# Binder side chains on an ATP synthase delta/epsilon-type domain

A phenylalanine on one of the target's strands, with binder side chains gathered around its ring, is the landmark of this site. The target is an ATP synthase F1 complex delta/epsilon subunit N-terminal domain-containing protein from candidate phyla bacteria, possibly just one domain of it. The binder is an 80-residue miniprotein. Every structure here, and every rise or fall in binding, is computed rather than measured.

Target sequence: MAEQPRFKVKVFSPYQTFYKGTALSLSAQNATGPFDVLFNHGNFFTLISPGIVRVDTGYDTVEIEVTRGIMRVADNNVTLFANV

Starting binder: MKKEELLKILREIKEKYTNPEKKGKYKVKIKAGVDKDGYAFLETPNEPPMYIDKSQVEPFLEFVKDLLSDGVNIEIVEKD

Predicted starting complex, target first:
């Protein structure tokens, strides 16, 4: 069985980096509601609404509760700059 | 880092990394800048600024470069 493809994720705040690695999926929320990011997601920029951002690393799930943030998705890279 | 040095870096980043072929792709206007005490910040509409600790300035600058390259509208501002 082929392995699921991975993309790079970085989640940081003004004070620290919470995660830097790869992921199978990421879930988050914006003004239109919840959304998911998988491998080969199209280019995407959004403001992040309050809630939990979940990163499924394939080994564990990283959960970051954010009050606001900015997410960039491009070229199989996700960067989230957030306040917690 | 001194306010003037960081502000110069931000302005150079905006000039070098702004992608004119993607101008207007996103309507959101973001402000990035430096306050009177030399702290970098990023401000999204209708929200207070997020001030950047010294340890995060480098990843913050890389993020600004990436946003500009994607066509995000960023205004460089100075707070006195």

The landmark is target F45, met by binder Y26, V28, I30, L67 and V72. Target F12, I70 and F81 offer more nonpolar surface, R68 and R72 supply positive charge, and P14 and Y15 form a loop. Each variant makes swaps in the template, the best design so far. Swaps always refer to binder residues.

## I30V, L42E and F63S

With I30V, L42E and F63S, the binder may well hold the target far less avidly, and the prediction gives no reliable pose. In the template, strand residues I30 and L42 rest against target F45 and target I70/F81 respectively, while F63 reaches from the second helix across target F12, I70, T79 and F81. Shrinking side chains and adding charge probably spoils this oily contact, though the swaps cannot be judged separately. The starting design remains the template.

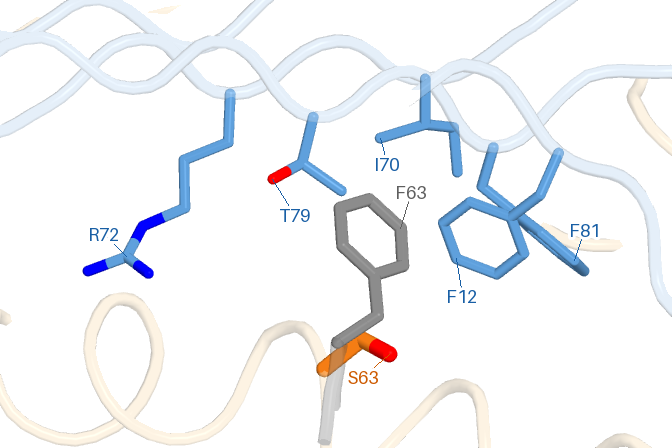
F63S beside target F12, I70, R72, T79 and F81, with the old side chain gray, the new one orange and target residues blue. The close-ups each come from a single predicted structure, whose polar contacts are dashed; only those that persist from model to model count as bonds in the text.

## Q56N, P59D and L67F

Following Q56N, P59D and L67F, the target is predicted to be bound far worse, again without a trustworthy pose. All these positions lie in the second helix. In the template, Q56 hydrogen-bonds to the backbone of target S13 and Q16, P59 touches target F12, and L67 sits against target F45 and R72. Asparagine may fall short or phenylalanine may crowd, but no culprit can be identified. The template stays.

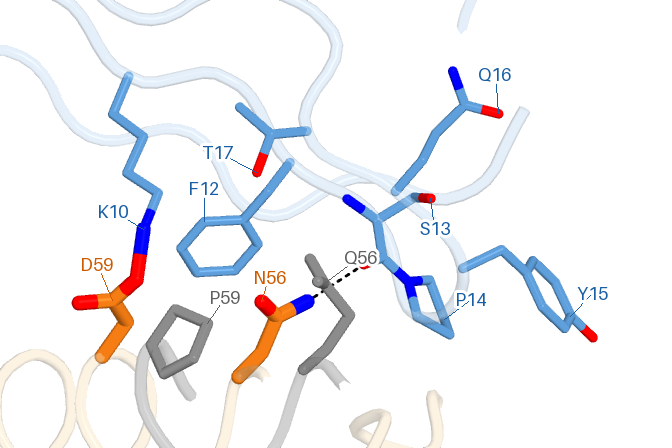
Q56N and P59D near target K10, F12 and the stretch from S13 to T17.

## T44S and F60Y

For T44S with F60Y, predicted affinity points down. Loop residue T44 contacts target L47 and I70 and hydrogen-bonds to target R68, whereas serine keeps only L47. Helix position 60 just grazes target F12 with either ring. Although binder M50 picks up target I70, threonine's methyl group may be needed to fill space and orient the hydroxyl. Neither swap is kept.

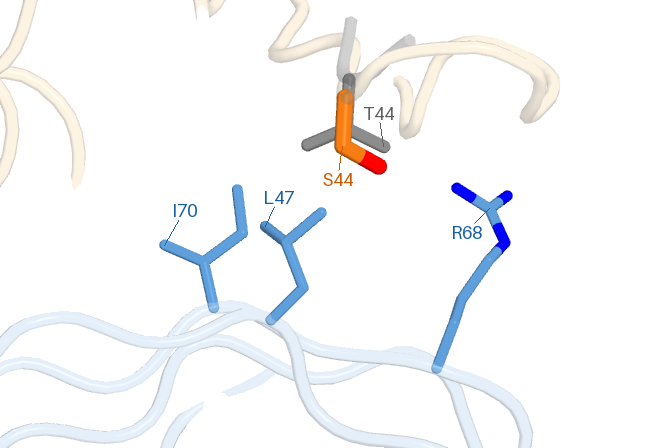
T44S with target L47, R68 and I70.

## G24E and P59D

The computed verdict on G24E with P59D is a gain. Aspartate keeps proline's contact with target F12 and adds a salt bridge to target K10, while binder F63 now also reaches target R72. Loop position 24 has no lasting target contact before or after. The new charge pair is the likeliest explanation, although G24E may contribute. P59D also appeared in the variant with Q56N and L67F, which shows how companions can obscure a swap. This pair enters the template.

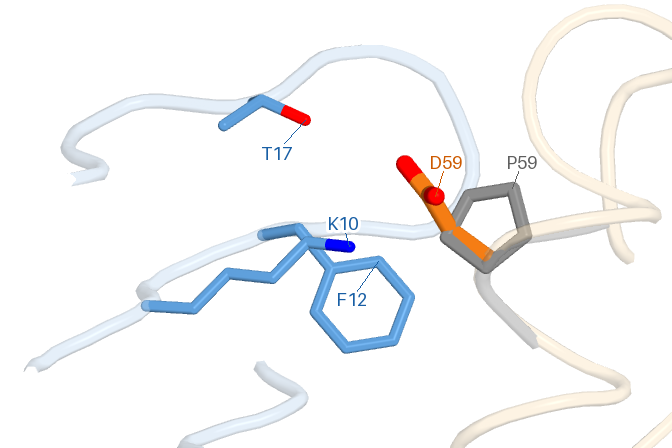
P59D with target K10, F12 and T17.

## L42I, V57L and V72I

What L42I, V57L and V72I do to predicted binding is improve it. In the current template, L42 touches only target I70, while isoleucine reaches target F81 as well. Its branched shape also suits a strand. Binder loop position 72 stays on target F45 with a larger side chain, and helix position 57 makes no consistent target contact. Snugger nonpolar packing is a plausible reason, and all three swaps carry forward.

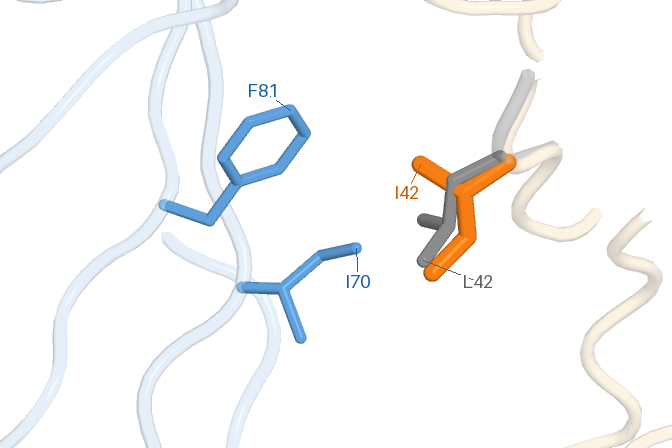
L42I with target I70 and F81.

## K22Y, P49T, D53K and F60L

With K22Y, P49T, D53K and F60L, the binder is expected to grip less avidly. Lysine at loop position 53 preserves the backbone hydrogen bond to target P14 and the packing on target Y15. Y22 gives up a faint contact with target N43, T49 brushes target R68, and L60 settles on target F81.

The clearer losses are indirect: binder I42 leaves target I70, T44 loses its hydrogen bond to target R68, and M50 leaves target N83. New contacts elsewhere apparently do not compensate, and the template is unchanged.

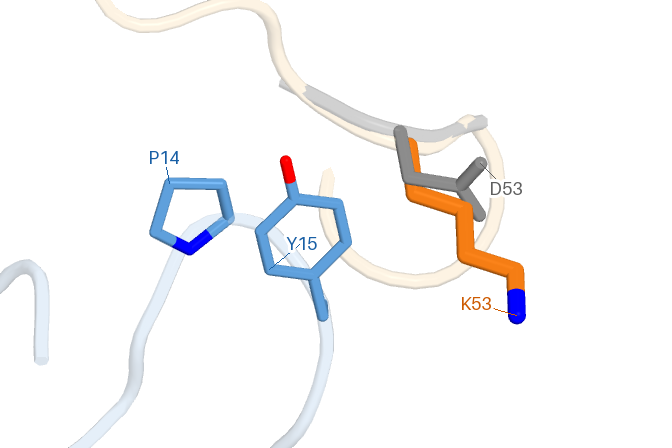
D53K with target P14 and Y15.

## E47F, F60L and F63L

Following E47F, F60L and F63L, the modelled complex is weaker than the template's. Loop residue E47 forms a salt bridge with target R68, which phenylalanine can only lean against. L63 retains target T79 and F81 but loses F12, I70 and R72, while L60 again meets target F81. Leucine is hydrophobic, but it seems too small to cover what the ring at 63 covers. The lost charge pair may matter too. These swaps are dropped.

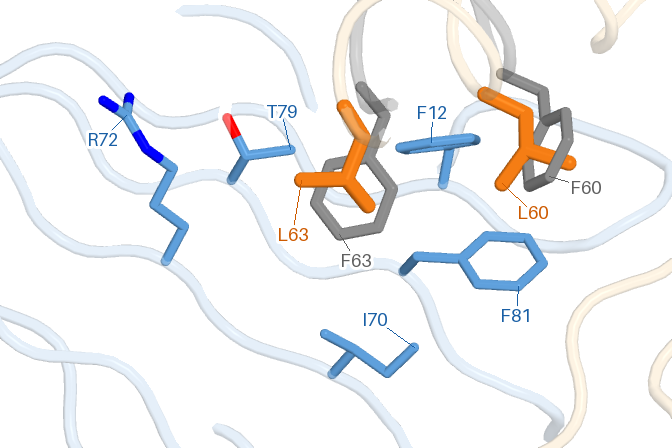
F63L and F60L with target F12, I70, R72, T79 and F81.

## P45A, E47Q and F63Q

For P45A, E47Q and F63Q, predicted affinity falls sharply. Q47 replaces the salt bridge to target R68 with a hydrogen bond. Q63 keeps target F12 and T79 and hydrogen-bonds to the backbone of target I70, but no longer packs against I70, R72 or F81. Binder loop position 45 has no steady contact either way. An amide is probably poor compensation for an aromatic ring on this largely nonpolar patch. The template stands.

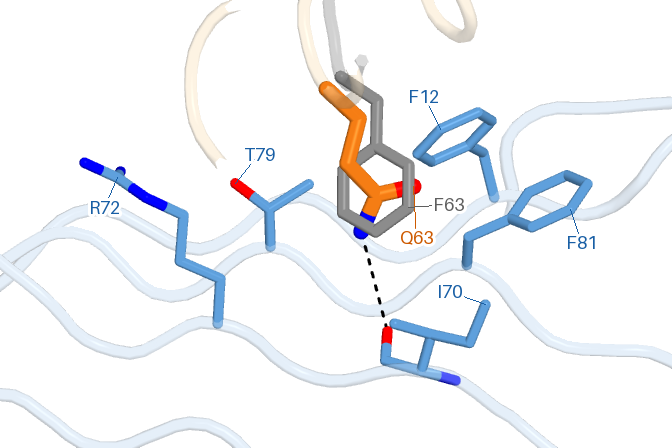
F63Q with target F12, I70, R72, T79 and F81.

## D66N and L67Y

The computed verdict on D66N with L67Y is a large loss. Asparagine still touches target R72 but cannot form aspartate's salt bridge. Tyrosine keeps leucine's contacts with target F45 and R72 and adds I70. Farther away, binder T44 loses its hydrogen bond to target R68, and Q56 loses those to the backbone of target S13 and Q16. The larger ring may shift how the helix sits, compounding the missing charge. Both swaps are discarded.

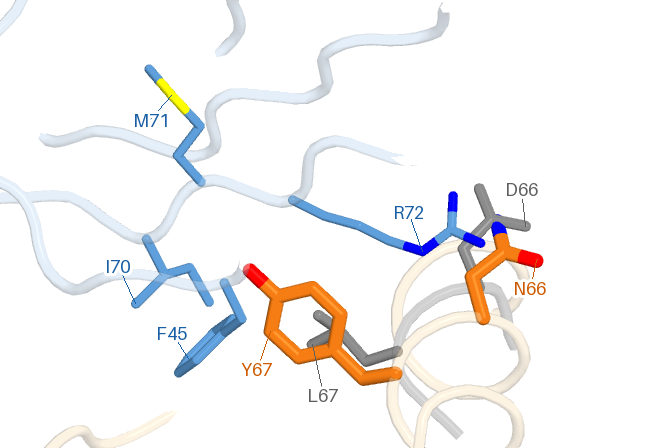
L67Y and D66N with target F45, I70, M71 and R72.

## V28D and D59E

What V28D and D59E do to predicted binding is reduce it greatly. Loop position 28 loses target F45. Position 59 leaves target K10 and F12 and turns up against target L47, and binder F63 loses target R72. Such a relocation suggests that the binder sits differently, even though glutamate keeps the charge. The template is retained.

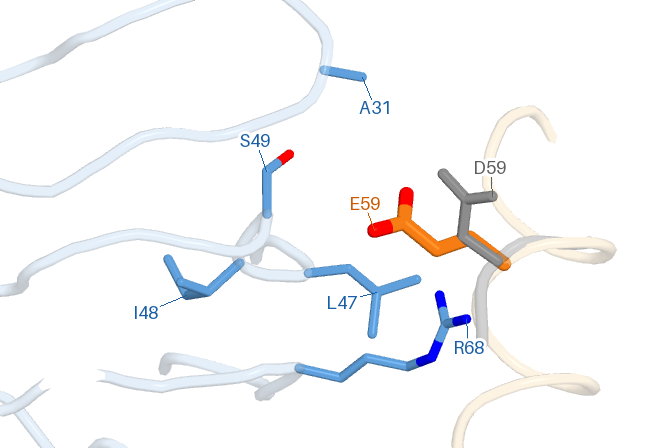
D59E, with the old binder overlaid on the new pose, near target A31, L47, I48, S49 and R68.

## I30R and D59E

With I30R and D59E, the binder may well bind far less avidly. Neither new side chain holds a target contact, so the packing of I30 on target F45 and the salt bridge to target K10 both vanish. Binder Y26 and V28 also leave target F45, and T44 loses its bond to target R68. Arginine probably disrupts the nonpolar cluster. Both D59E variants lose the K10 pairing, hinting that side-chain length matters, though neither isolates the swap. Nothing carries forward.

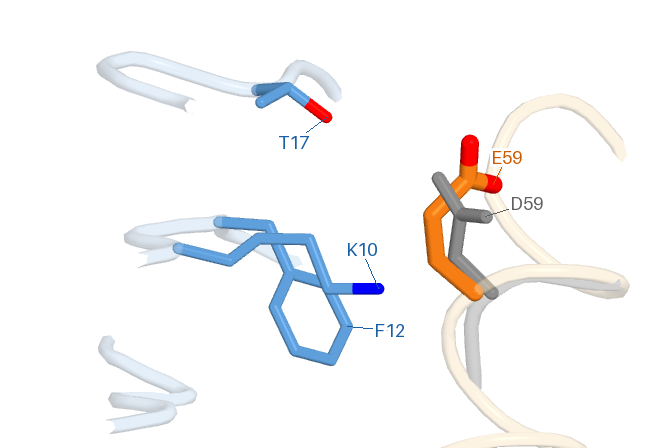
D59E with target K10, F12 and T17.

## K22P, V28S, E47P and D66S

Following K22P, V28S, E47P and D66S, the target is expected to be bound far worse than by the template. The salt bridges from binder E47 to target R68 and from D66 to target R72 both disappear, as does T44's hydrogen bond. S28 still touches target F45, while P22 loses the glancing contact with target N43. A new backbone bond from binder N46 to target R68 seems a poor trade for the charge pairs. The template stays.

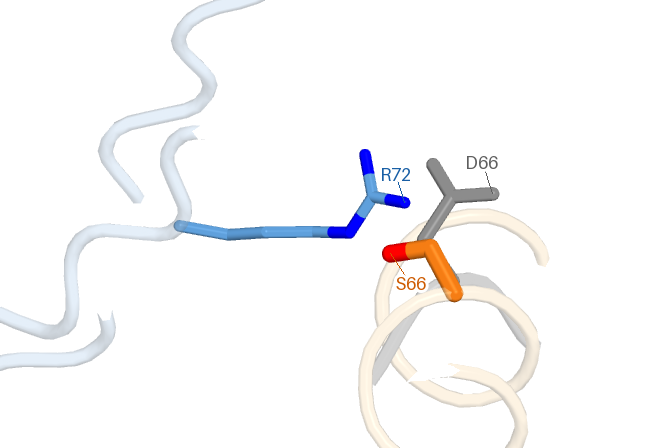
D66S with target R72.

## Y26R, M50F, Q56H and D66Y

For Y26R, M50F, Q56H and D66Y, predicted affinity drops steeply. R26 hardly reaches target F45, where tyrosine packs. On its strand, F50 gains target P14 and A82 but loses I70. H56 lacks glutamine's hydrogen bonds to target S13, Q16 and T17, and Y66 touches target R72 without a salt bridge. Binder T44 again loses its bond to target R68. Added bulk apparently cannot replace these polar links, and the variant is set aside.

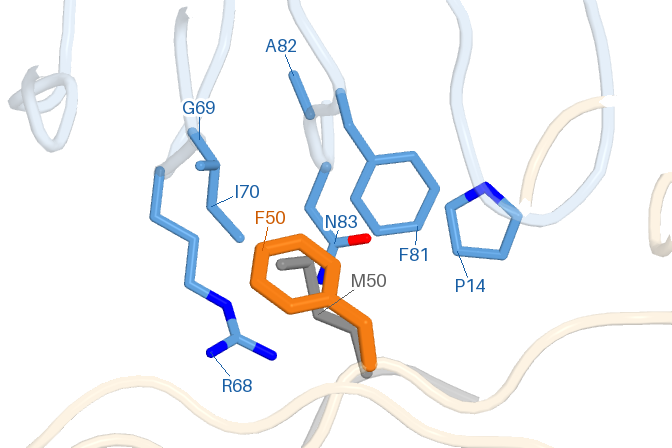
M50F with target P14, R68, I70, F81, A82 and N83.

## P45V and P49Q

The computed verdict on P45V with P49Q is a heavy loss. Neither binder proline has a steady target contact, V45 makes none, and Q49 only skims target R68. Elsewhere, binder D59 loses packing on target K10, and F63 on target R72. The contacts explain little of so large a drop. The prolines may stiffen the loop that presents T44 and E47, and the template keeps both.

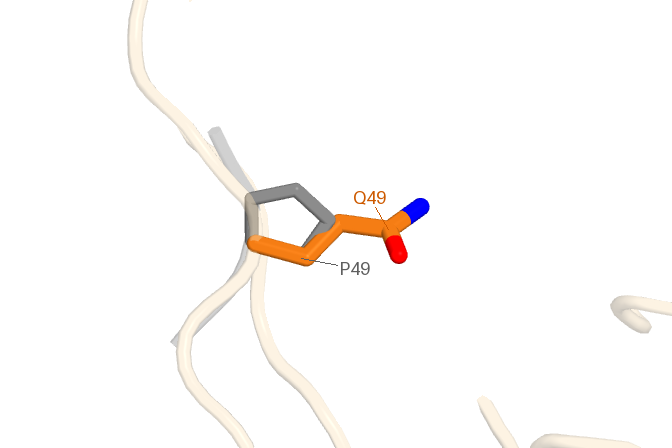
P49Q, with no target residue close enough to be drawn.

## V28K, A32V, Y39N and I74V

What V28K, A32V, Y39N and I74V do to predicted binding is strengthen it. K28 gives up valine's contact with target F45, and strand positions 32, 39 and 74 have no persistent target contact before or after. The contacts do not explain the gain, though they suggest that position 28 need not touch target F45. All four swaps join the template.

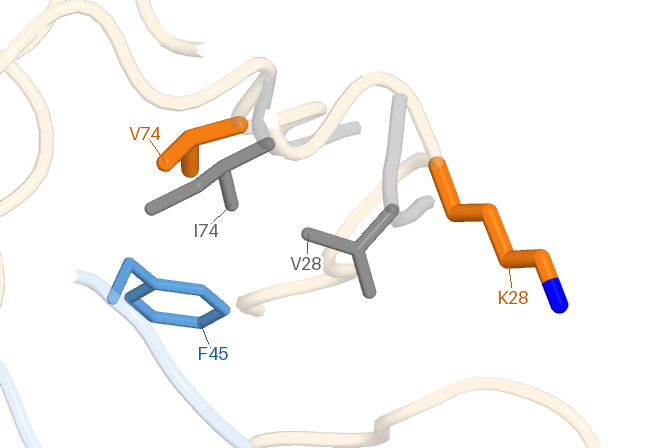
V28K and I74V, with target F45.

## K22F, T44I, I52L and L67P

With K22F, T44I, I52L and L67P, the binder is predicted to bind far less avidly, and no dependable pose emerges. Isoleucine lacks the hydroxyl that T44 offers target R68. Proline is likely to distort the helix where L67 meets target F45 and R72. In the template, I52 rests on target F81 and K22 grazes target N43, but their swaps cannot be assessed separately. The template is unchanged.

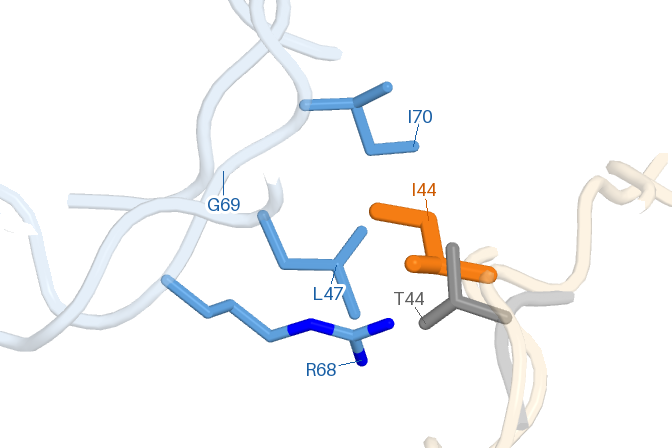
T44I, with the variant overlaid on the earlier design's pose, near target L47, R68, G69 and I70.

## The resulting design

The best design overall carries G24E, V28K, A32V, Y39N, L42I, V57L, P59D, V72I and I74V. It is predicted to bind far better than the starting design, with a confidently modelled interface.

Final binder: MKKEELLKILREIKEKYTNPEKKEKYKKKIKVGVDKDGNAFIETPNEPPMYIDKSQLEDFLEFVKDLLSDGINVEIVEKD

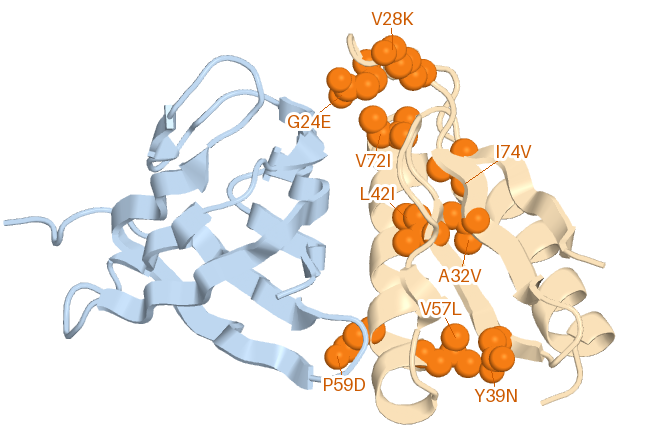
The whole final complex, with the target pale blue, the binder pale orange and side chains that differ from the start as orange spheres.

## What this target wants

The predictions favor a nonpolar center, with an aromatic ring at binder 63 spanning target F12, I70 and F81, supported by I42, M50 and I52. Around target F45 they favor binder Y26, I30, L67 and I72, while position 28 can accept lysine.

At the edges, they favor acids facing the target's basic residues: binder D59 for target K10, E47 for R68, and D66 and D70 for R72. Binder T44 supplies a hydrogen bond to target R68, while Q56 and the backbone of position 53 hold the target's S13 to Q16 stretch.

Most swaps are tested in groups, so the warnings are inferences. The predictions argue against smaller or polar side chains at binder 63, charge at 30 or 42, rings or proline at 67, and glutamate at 59. They also discourage neutralizing E47 or D66, replacing T44 or Q56, and removing the loop prolines at 45 and 49.